Target, a DUF1858 domain-containing protein from Mycoplasmatota: MTNISIHTSLAELIKTYPEIKEILLSLGYEKIESPLILKTVGRLMTLNKFSELNDISMEHLKNVFARHGFTLT

Starting binder, a nanobody of 117 residues: QVQLVESGGGLVQAGGSLRLSCAASGIISKNNILAWYRQDPGKQRALVARIFSRGSTYYDDSVKGRFTISRDNAKNTVHLQMNSLKPEDTAVYYCNADDPKEEIRYWGQGTQVTVSS

Predicted structure:
Amino acid sequence: MTNISIHTSLAELIKTYPEIKEILLSLGYEKIESPLILKTVGRLMTLNKFSELNDISMEHLKNVFARHGFTLT
Amino acid sequence: QVQLVESGGGLVQAGGSLRLSCAASGIISKNNILAWYRQDPGKQRALVARIFSRGSTYYDDSVKGRFTISRDNAKNTVHLQMNSLKPEDTAVYYCNADDPKEEIRYWGQGTQVTVSS
Repeated sequence: MTNISIHTSLAELIKTYPEIKEILLSLGYEKIESPLILKTVGRLMTLNKFSELNDISMEHLKNVFARHGFTLT
Repeated sequence: QVQLVESGGGLVQAGGSLRLSCAASGIISKNNILAWYRQDPGKQRALVARIFSRGSTYYDDSVKGRFTISRDNAKNTVHLQMNSLKPEDTAVYYCNADDPKEEIRYWGQGTQVTVSS
């Protein structure tokens, strides 16, 4: 299990763990596929904000990420 | 209502090959994550290989270089090409489709793979 912070930017998370981009796509966040969006919004977006803005509970996100070996902290 | 149906299992001698296939009988999201799991007697199902909607793959270390997962989104199928089979590969293999957005996971009924020495 790899610990990741819900307050780290999506751009930084994906730089460190490229698999996270695929997980976000599977959750329906297709915007993350755009390099422009990743370089701009992705530097400000976090999993905490993603949860709030997309009406996906933190419990839901924790379960999804745990299936891929990530512990959200 | 989605059903996953595995095929291609059977008995094979060590060093041989099998190709597992899995077909979905309903509509699944193109963003679904597709996978093969195995189950040994008395153990929980273990991930063997995973393929994301954009084609990225993950393999358990024990099968890396020998197994290849592939998907055809137009046909709603996933395959596992199993080469250089070893007796340790003997297990029931399950097809899995995961829809993380809807929190829905689909499982097949499993197909037996038996590798004799």

The site is largely helical. The target offers acidic E19, E22, E30 and E33, nonpolar I23, L25, L27 and V64, and polar or basic S26, H60, N63, R67 and H68, along with G28 in a loop. Residues are numbered sequentially along each chain, not by an antibody scheme.

Each trial mutates the working design, meaning the best nanobody so far. All structures and all shifts in binding are computed, and none has been checked by experiment.

Q: P100, in the binder's CDR3, rests against target S26, L27 and V64, and its backbone hydrogen-bonds to H60. Does P100→K compromise predicted binding relative to the starting design?

A: Yes, severely, and P100 stays. The variant has no reliable modelled placement on the target. A long, charged lysine probably sits poorly against nonpolar L27 and V64.

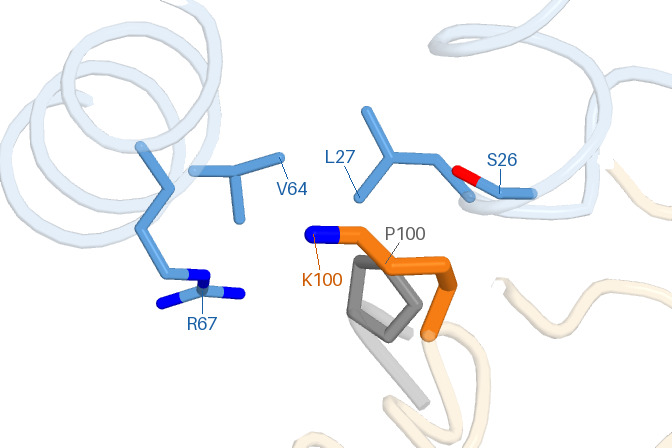
P100→K laid onto the earlier design's pose, with the old side chain gray, the new one orange and target S26, L27, V64 and R67 blue. Dashes in these pictures mark polar contacts in a single prediction; the text follows the consensus of the predictions, so the two can differ.

Q: R105, also in CDR3, lies near target R67, another positive charge. Is R105→E a predicted upgrade over the working design?

A: No, it's a downgrade, and R105 stays. Reversing the charge might be expected to turn repulsion into attraction, but the variant's position is too uncertain for contacts to explain the result.

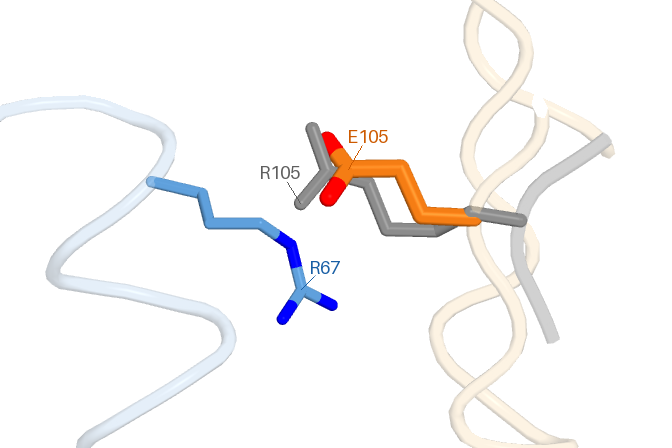
R105→E beside target R67.

Q: Good or bad for predicted binding: P100→L, replacing the proline that meets target S26, L27, V64 and H60?

A: Good, and L100 enters the working design. Leucine keeps the same packing partners and the backbone hydrogen bond to H60. Elsewhere, binder K101 leaves target L27, and binder E103 loses its hydrogen bond to H60. No new partner accounts for the gain, but a larger, uncharged side chain may fill this mostly nonpolar patch better.

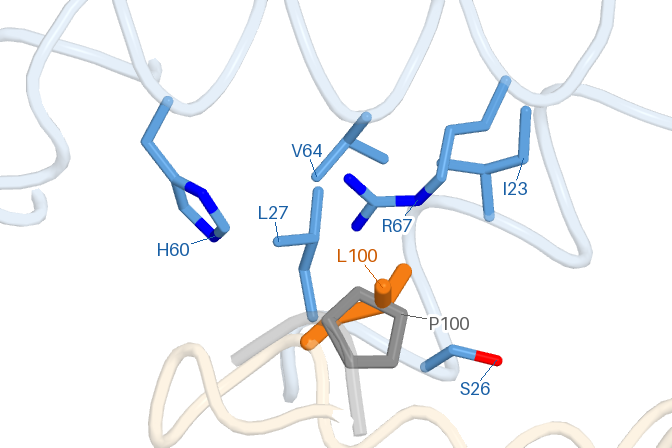
P100→L among target I23, S26, L27, H60, V64 and R67.

Q: With L100 in place, binder R105 now presses against target R67. Is the R105→E variant predicted to be a stronger or weaker binder than the working design?

A: Much weaker, so the mutation is dropped. Again no dependable bound arrangement emerges. Apparently, spotting like charges close together is not enough to show that reversing one will help.

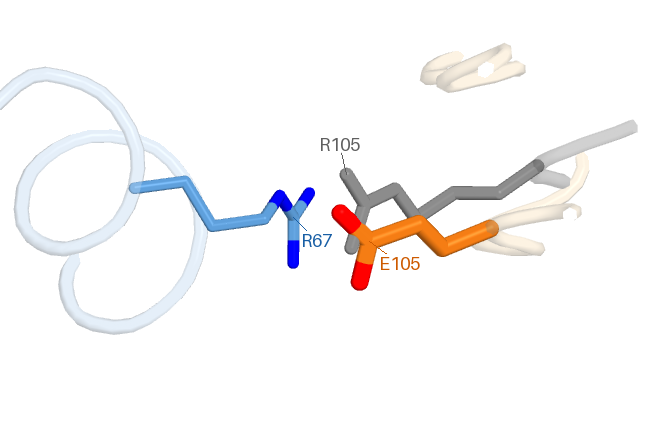
R105→E in the L100 design, with target R67.

Q: Does R105→Y, which swaps the arginine lying against target R67 for a neutral aromatic residue, compromise predicted binding?

A: Yes, heavily, and R105 remains. Tyrosine can stack against arginine in principle, but the model cannot place this variant with any certainty. Simply removing the positive charge does not seem to help this design.

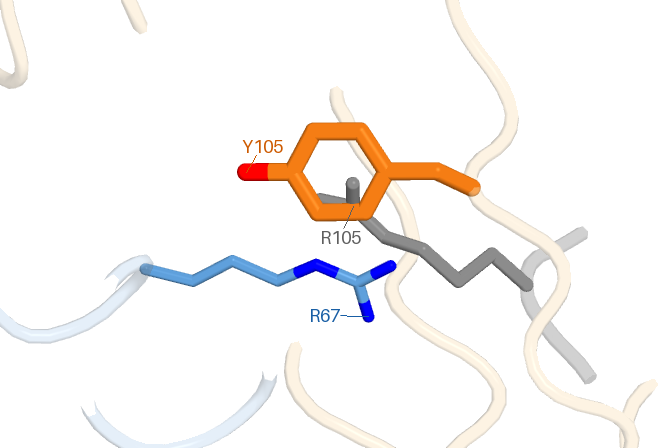
R105→Y next to target R67.

Q: N31 in CDR1 touches target S26, bonds to it through the backbone and hydrogen-bonds to E30. Binder L100 meets target S26, L27, V64 and H60. Is N31→I with L100→P a predicted upgrade?

A: No, it's a large downgrade, and neither mutation is kept. There is no trustworthy complex to inspect. Restoring proline undoes an earlier gain, and isoleucine cannot form a side-chain hydrogen bond to E30, but their shares of the loss cannot be separated.

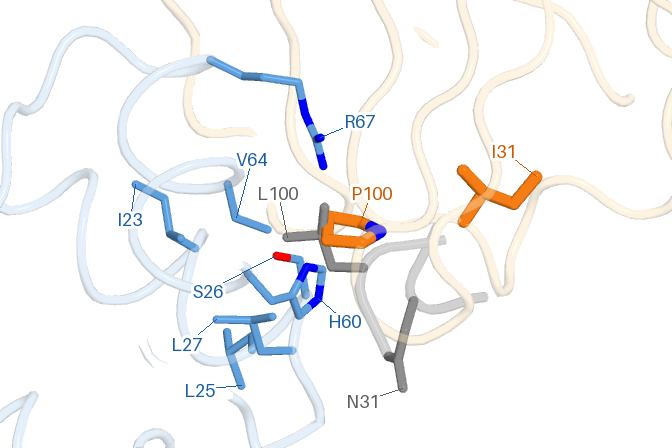
N31→I and L100→P, with target I23, L25, S26, L27, H60, V64 and R67.

Q: E103 in CDR3 leans on target H60. Good or bad for predicted binding: E103→D?

A: Good, and D103 is carried forward with L100. Aspartate stays against H60 and adds a salt bridge to target R67. Binder L100 now also reaches target I23, and binder K101 returns to target L27. The shorter side chain likely positions its charge better for R67 and lets the loop settle more closely.

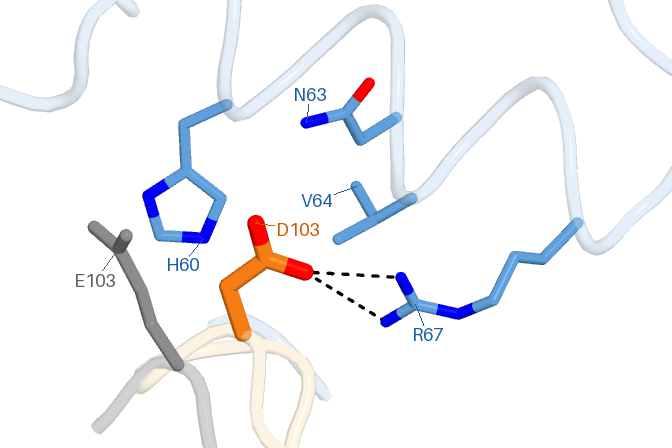
E103→D with target H60, N63, V64 and R67.

Q: Binder N31 now contacts only target S26, through packing and a backbone hydrogen bond. Is the N31→R variant expected to bind more strongly or more weakly?

A: Neither, it is about on par, and the working design keeps N31. Arginine makes the same contacts with S26, while binder R54 slips off target L25. A backbone bond needs no particular side chain, which may explain the tolerance.

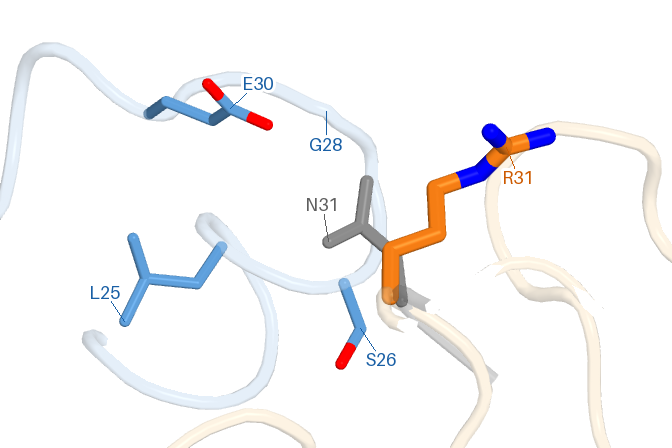
N31→R near target L25, S26, G28 and E30.

Q: F52 in CDR2 lies against target E19, E22 and H68, and K101 in CDR3 against target L27. Does F52→Y with K101→W compromise predicted binding?

A: Yes, it does, and the pair is set aside. Y52 still touches E19 and E22 and gains a hydrogen bond to E19, but leaves H68. W101 trades L27 for target I56 and forms a backbone hydrogen bond to target H60. Both positions gain and lose contacts, so this trial cannot assign the cost to either.

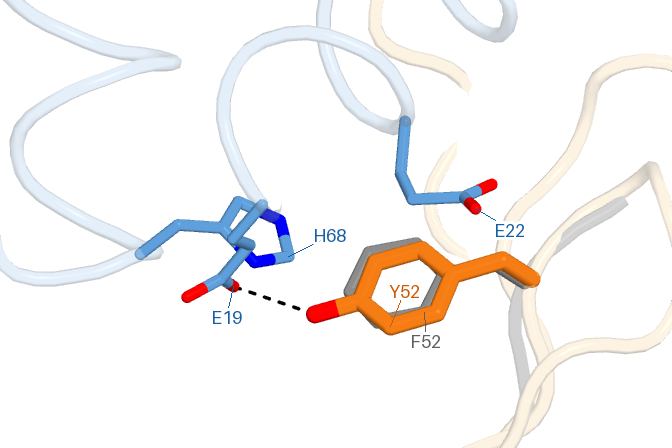
F52→Y with target E19, E22 and H68.

Q: I33 in CDR1 touches target S26 and H68, while binder F52 touches target E19, E22 and H68. Is I33→L with F52→W an upgrade for predicted binding?

A: No, it's a steep downgrade, and both are discarded. L33 retains H68 but loses S26. W52 keeps the old ring's partners and adds target I23, while binder S56 loses its hydrogen bond to target E22. The bulkier ring may displace its neighbour, or leucine may fit less well than isoleucine, or both.

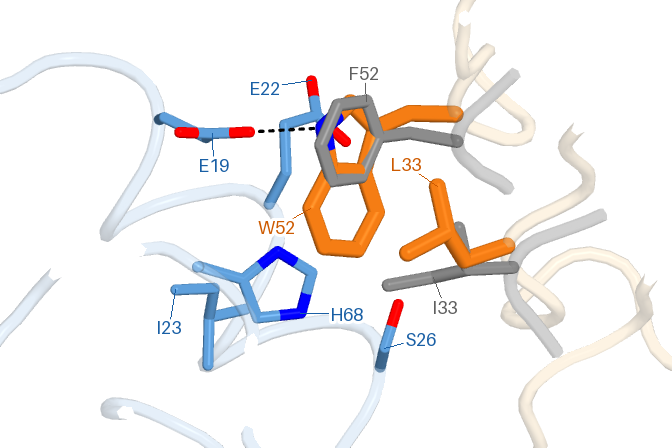
I33→L and F52→W, with target E19, E22, I23, S26 and H68.

Q: Binder N31 still holds target S26, and binder R105 still abuts target R67. Good or bad for predicted binding: N31→L with R105→E?

A: Good, and both join the working design. L31 preserves the packing and backbone bond with S26. E105 lies against R67 without the like-charge pairing, though it forms no salt bridge. Binder D103 gains a hydrogen bond to target N63, and binder R54 loses touch with target L25.

R105→E alone was unfavorable twice, both times before D103 arrived. The altered CDR3 may now accommodate glutamate, or L31 may supply the gain. Neither mutation is tested alone in this setting.

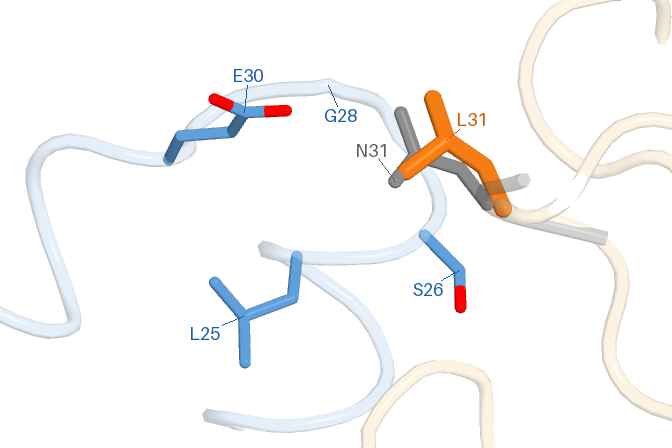
N31→L near target L25, S26, G28 and E30.

Q: The ring of binder F52 now rests on target E19 and E22. Is the F52→V variant a stronger or weaker binder in the prediction?

A: Far weaker, so valine is not adopted. The model finds no convincing way to seat the variant. Valine is probably too short to cover the two glutamate side chains as a flat ring does.

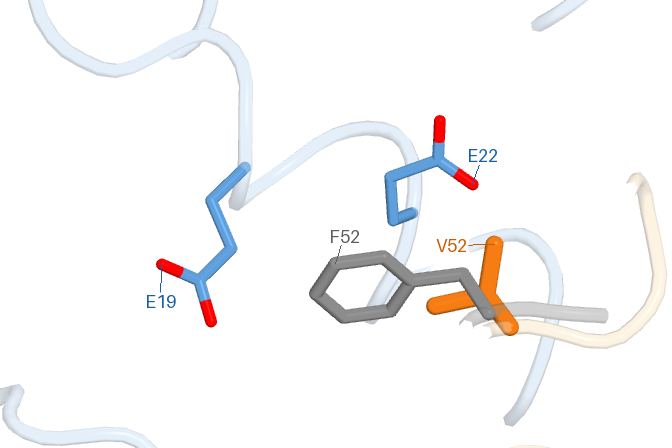
F52→V laid onto the earlier design's pose, with target E19 and E22.

Q: D98 in CDR3 forms a salt bridge with target R67 and a hydrogen bond to H68. Does D98→N compromise predicted binding?

A: Yes, greatly, and D98 stays. The new contacts cannot be read reliably. Asparagine has nearly the shape of aspartate but no charge, which suggests that the charge pairing with R67 is important.

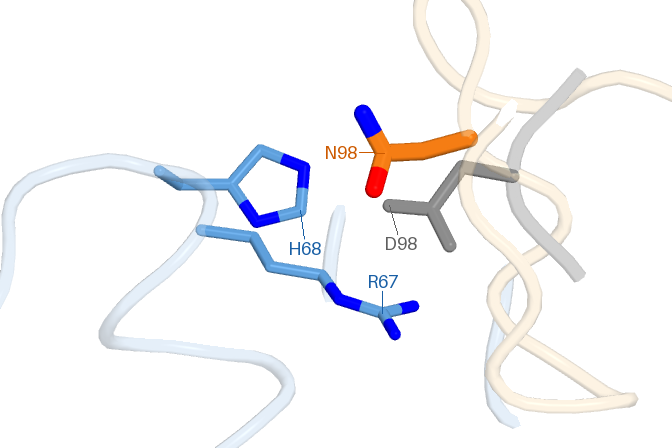
D98→N beside target R67 and H68.

Q: Is F52→Y on its own, changing the binder ring that covers target E19 and E22, a predicted upgrade?

A: Yes, it's an upgrade, and Y52 is kept. The ring holds both contacts and adds a hydrogen bond to E19, plausibly the source of the gain, since a hydroxyl is a good donor to a carboxylate. This casts suspicion on K101→W in the earlier pair, although the working design has changed since then.

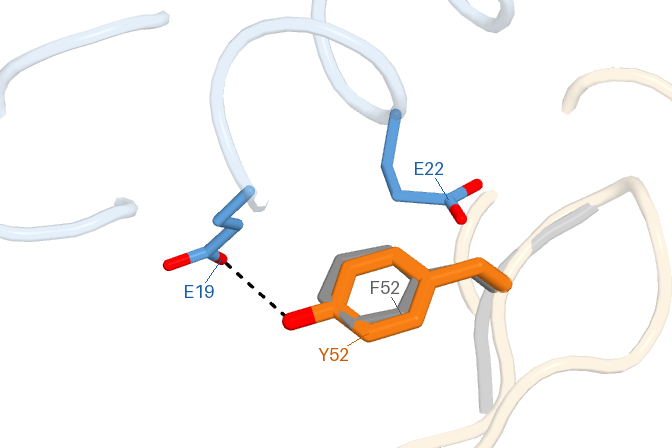
F52→Y against target E19 and E22.

Q: Binder D103 touches target H60, hydrogen-bonds to N63 and pairs its charge with R67. Good or bad for predicted binding: D103→P?

A: Very bad, and D103 is retained. No well-defined complex results. Proline's side chain can make neither the salt bridge nor the hydrogen bond, and its rigid ring may also distort CDR3.

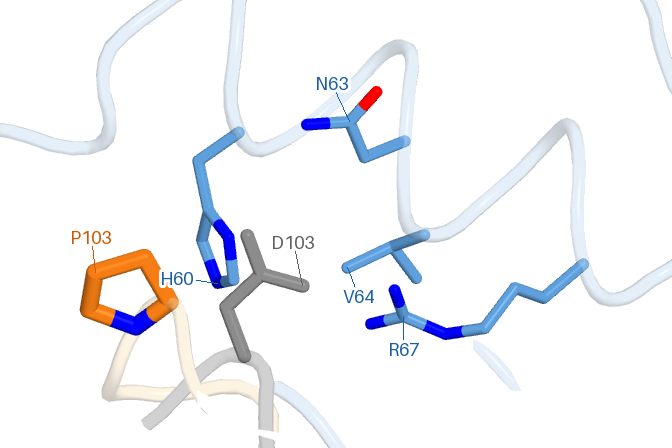
D103→P with target H60, N63, V64 and R67.

Q: Binder Y52 covers target E19 and E22 and hydrogen-bonds to E19. Binder L100 nestles among target I23, S26, L27 and V64, with a backbone bond to H60. Is a variant with Y52→F and L100→P predicted to be stronger or weaker?

A: Weaker, so Y52 and L100 stay. F52 loses the hydrogen bond to E19 and P100 no longer reaches I23, while their other contacts persist. Each mutation reverses a change that helped on its own, so both probably contribute.

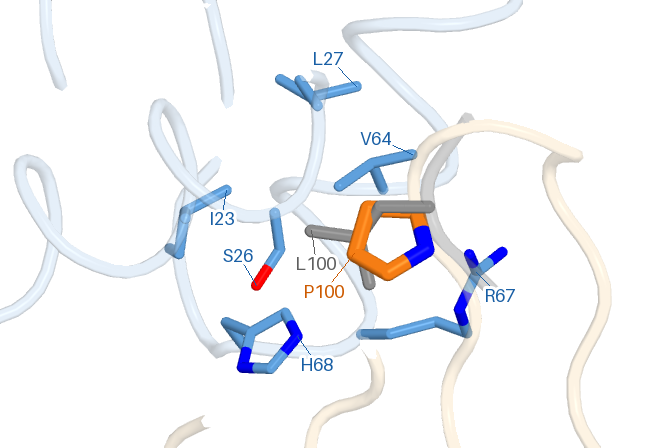
L100→P among target I23, S26, L27, V64, R67 and H68.

Q: Does Y52→H, replacing the tyrosine that bonds to target E19 and lies across E19 and E22, compromise predicted binding?

A: Yes, by a wide margin, and Y52 remains. Histidine touches E22 but loses E19 altogether, and binder K101 loses a backbone hydrogen bond to target H60. The smaller ring seems unable to span both glutamates.

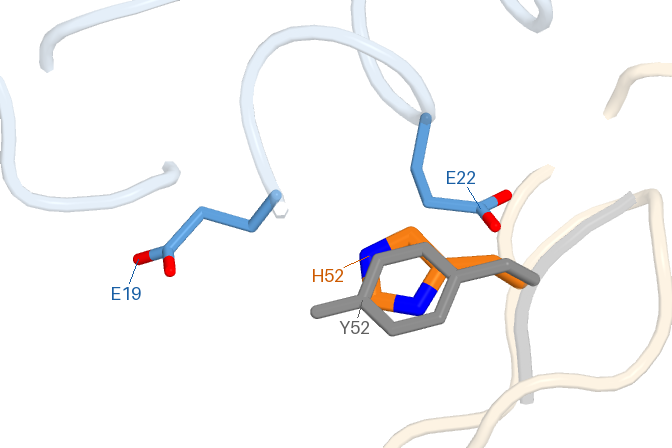
Y52→H with target E19 and E22.

The best design overall carries N31→L, F52→Y, P100→L, E103→D and R105→E. It is predicted to bind far better than the starting nanobody, and its interface is modelled with confidence.

Final sequence: QVQLVESGGGLVQAGGSLRLSCAASGIISKLNILAWYRQDPGKQRALVARIYSRGSTYYDDSVKGRFTISRDNAKNTVHLQMNSLKPEDTAVYYCNADDLKEDIEYWGQGTQVTVSS

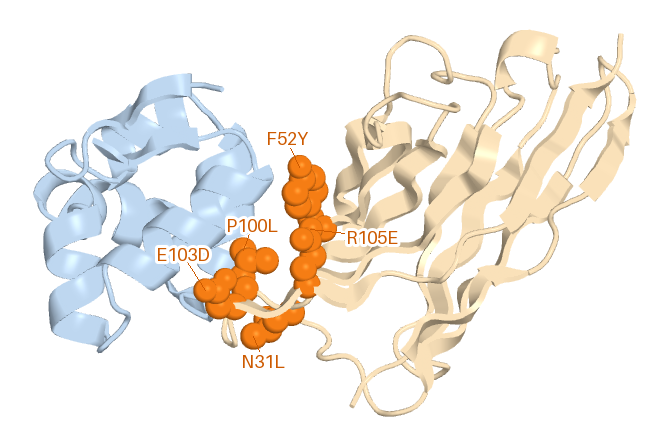
The whole final complex, with the target pale blue, the binder pale orange and the side chains that differ from the start as orange spheres.

Against this target, the predictions favor a CDR3 that combines nonpolar packing with well-placed negative charge. Leucine at binder position 100 fits the patch formed by target I23, S26, L27 and V64. Aspartates at binder positions 98 and 103 both pair with target R67 and hydrogen-bond to H68 and N63, respectively.

In CDR2, they favor tyrosine at 52, which covers target E19 and E22 and hydrogen-bonds to E19. Around it, binder R50 pairs with target E19, binder R54 with target E30 and E33, and binder S56 bonds to target E22, though none of these is varied. In CDR1, I33 touches target S26 and H68, while position 31 keeps its backbone bond to S26 as asparagine, arginine or leucine. Binder L31 and E105 are supported only as a pair, with D103 already present.

The predictions argue against lysine or a return to proline at binder position 100, smaller residues such as valine or histidine at 52, asparagine at 98 and proline at 103. They also disfavor the tested pairs that put tryptophan at 52 or 101, and replacing R105 alone with glutamate or tyrosine while position 103 is still glutamate.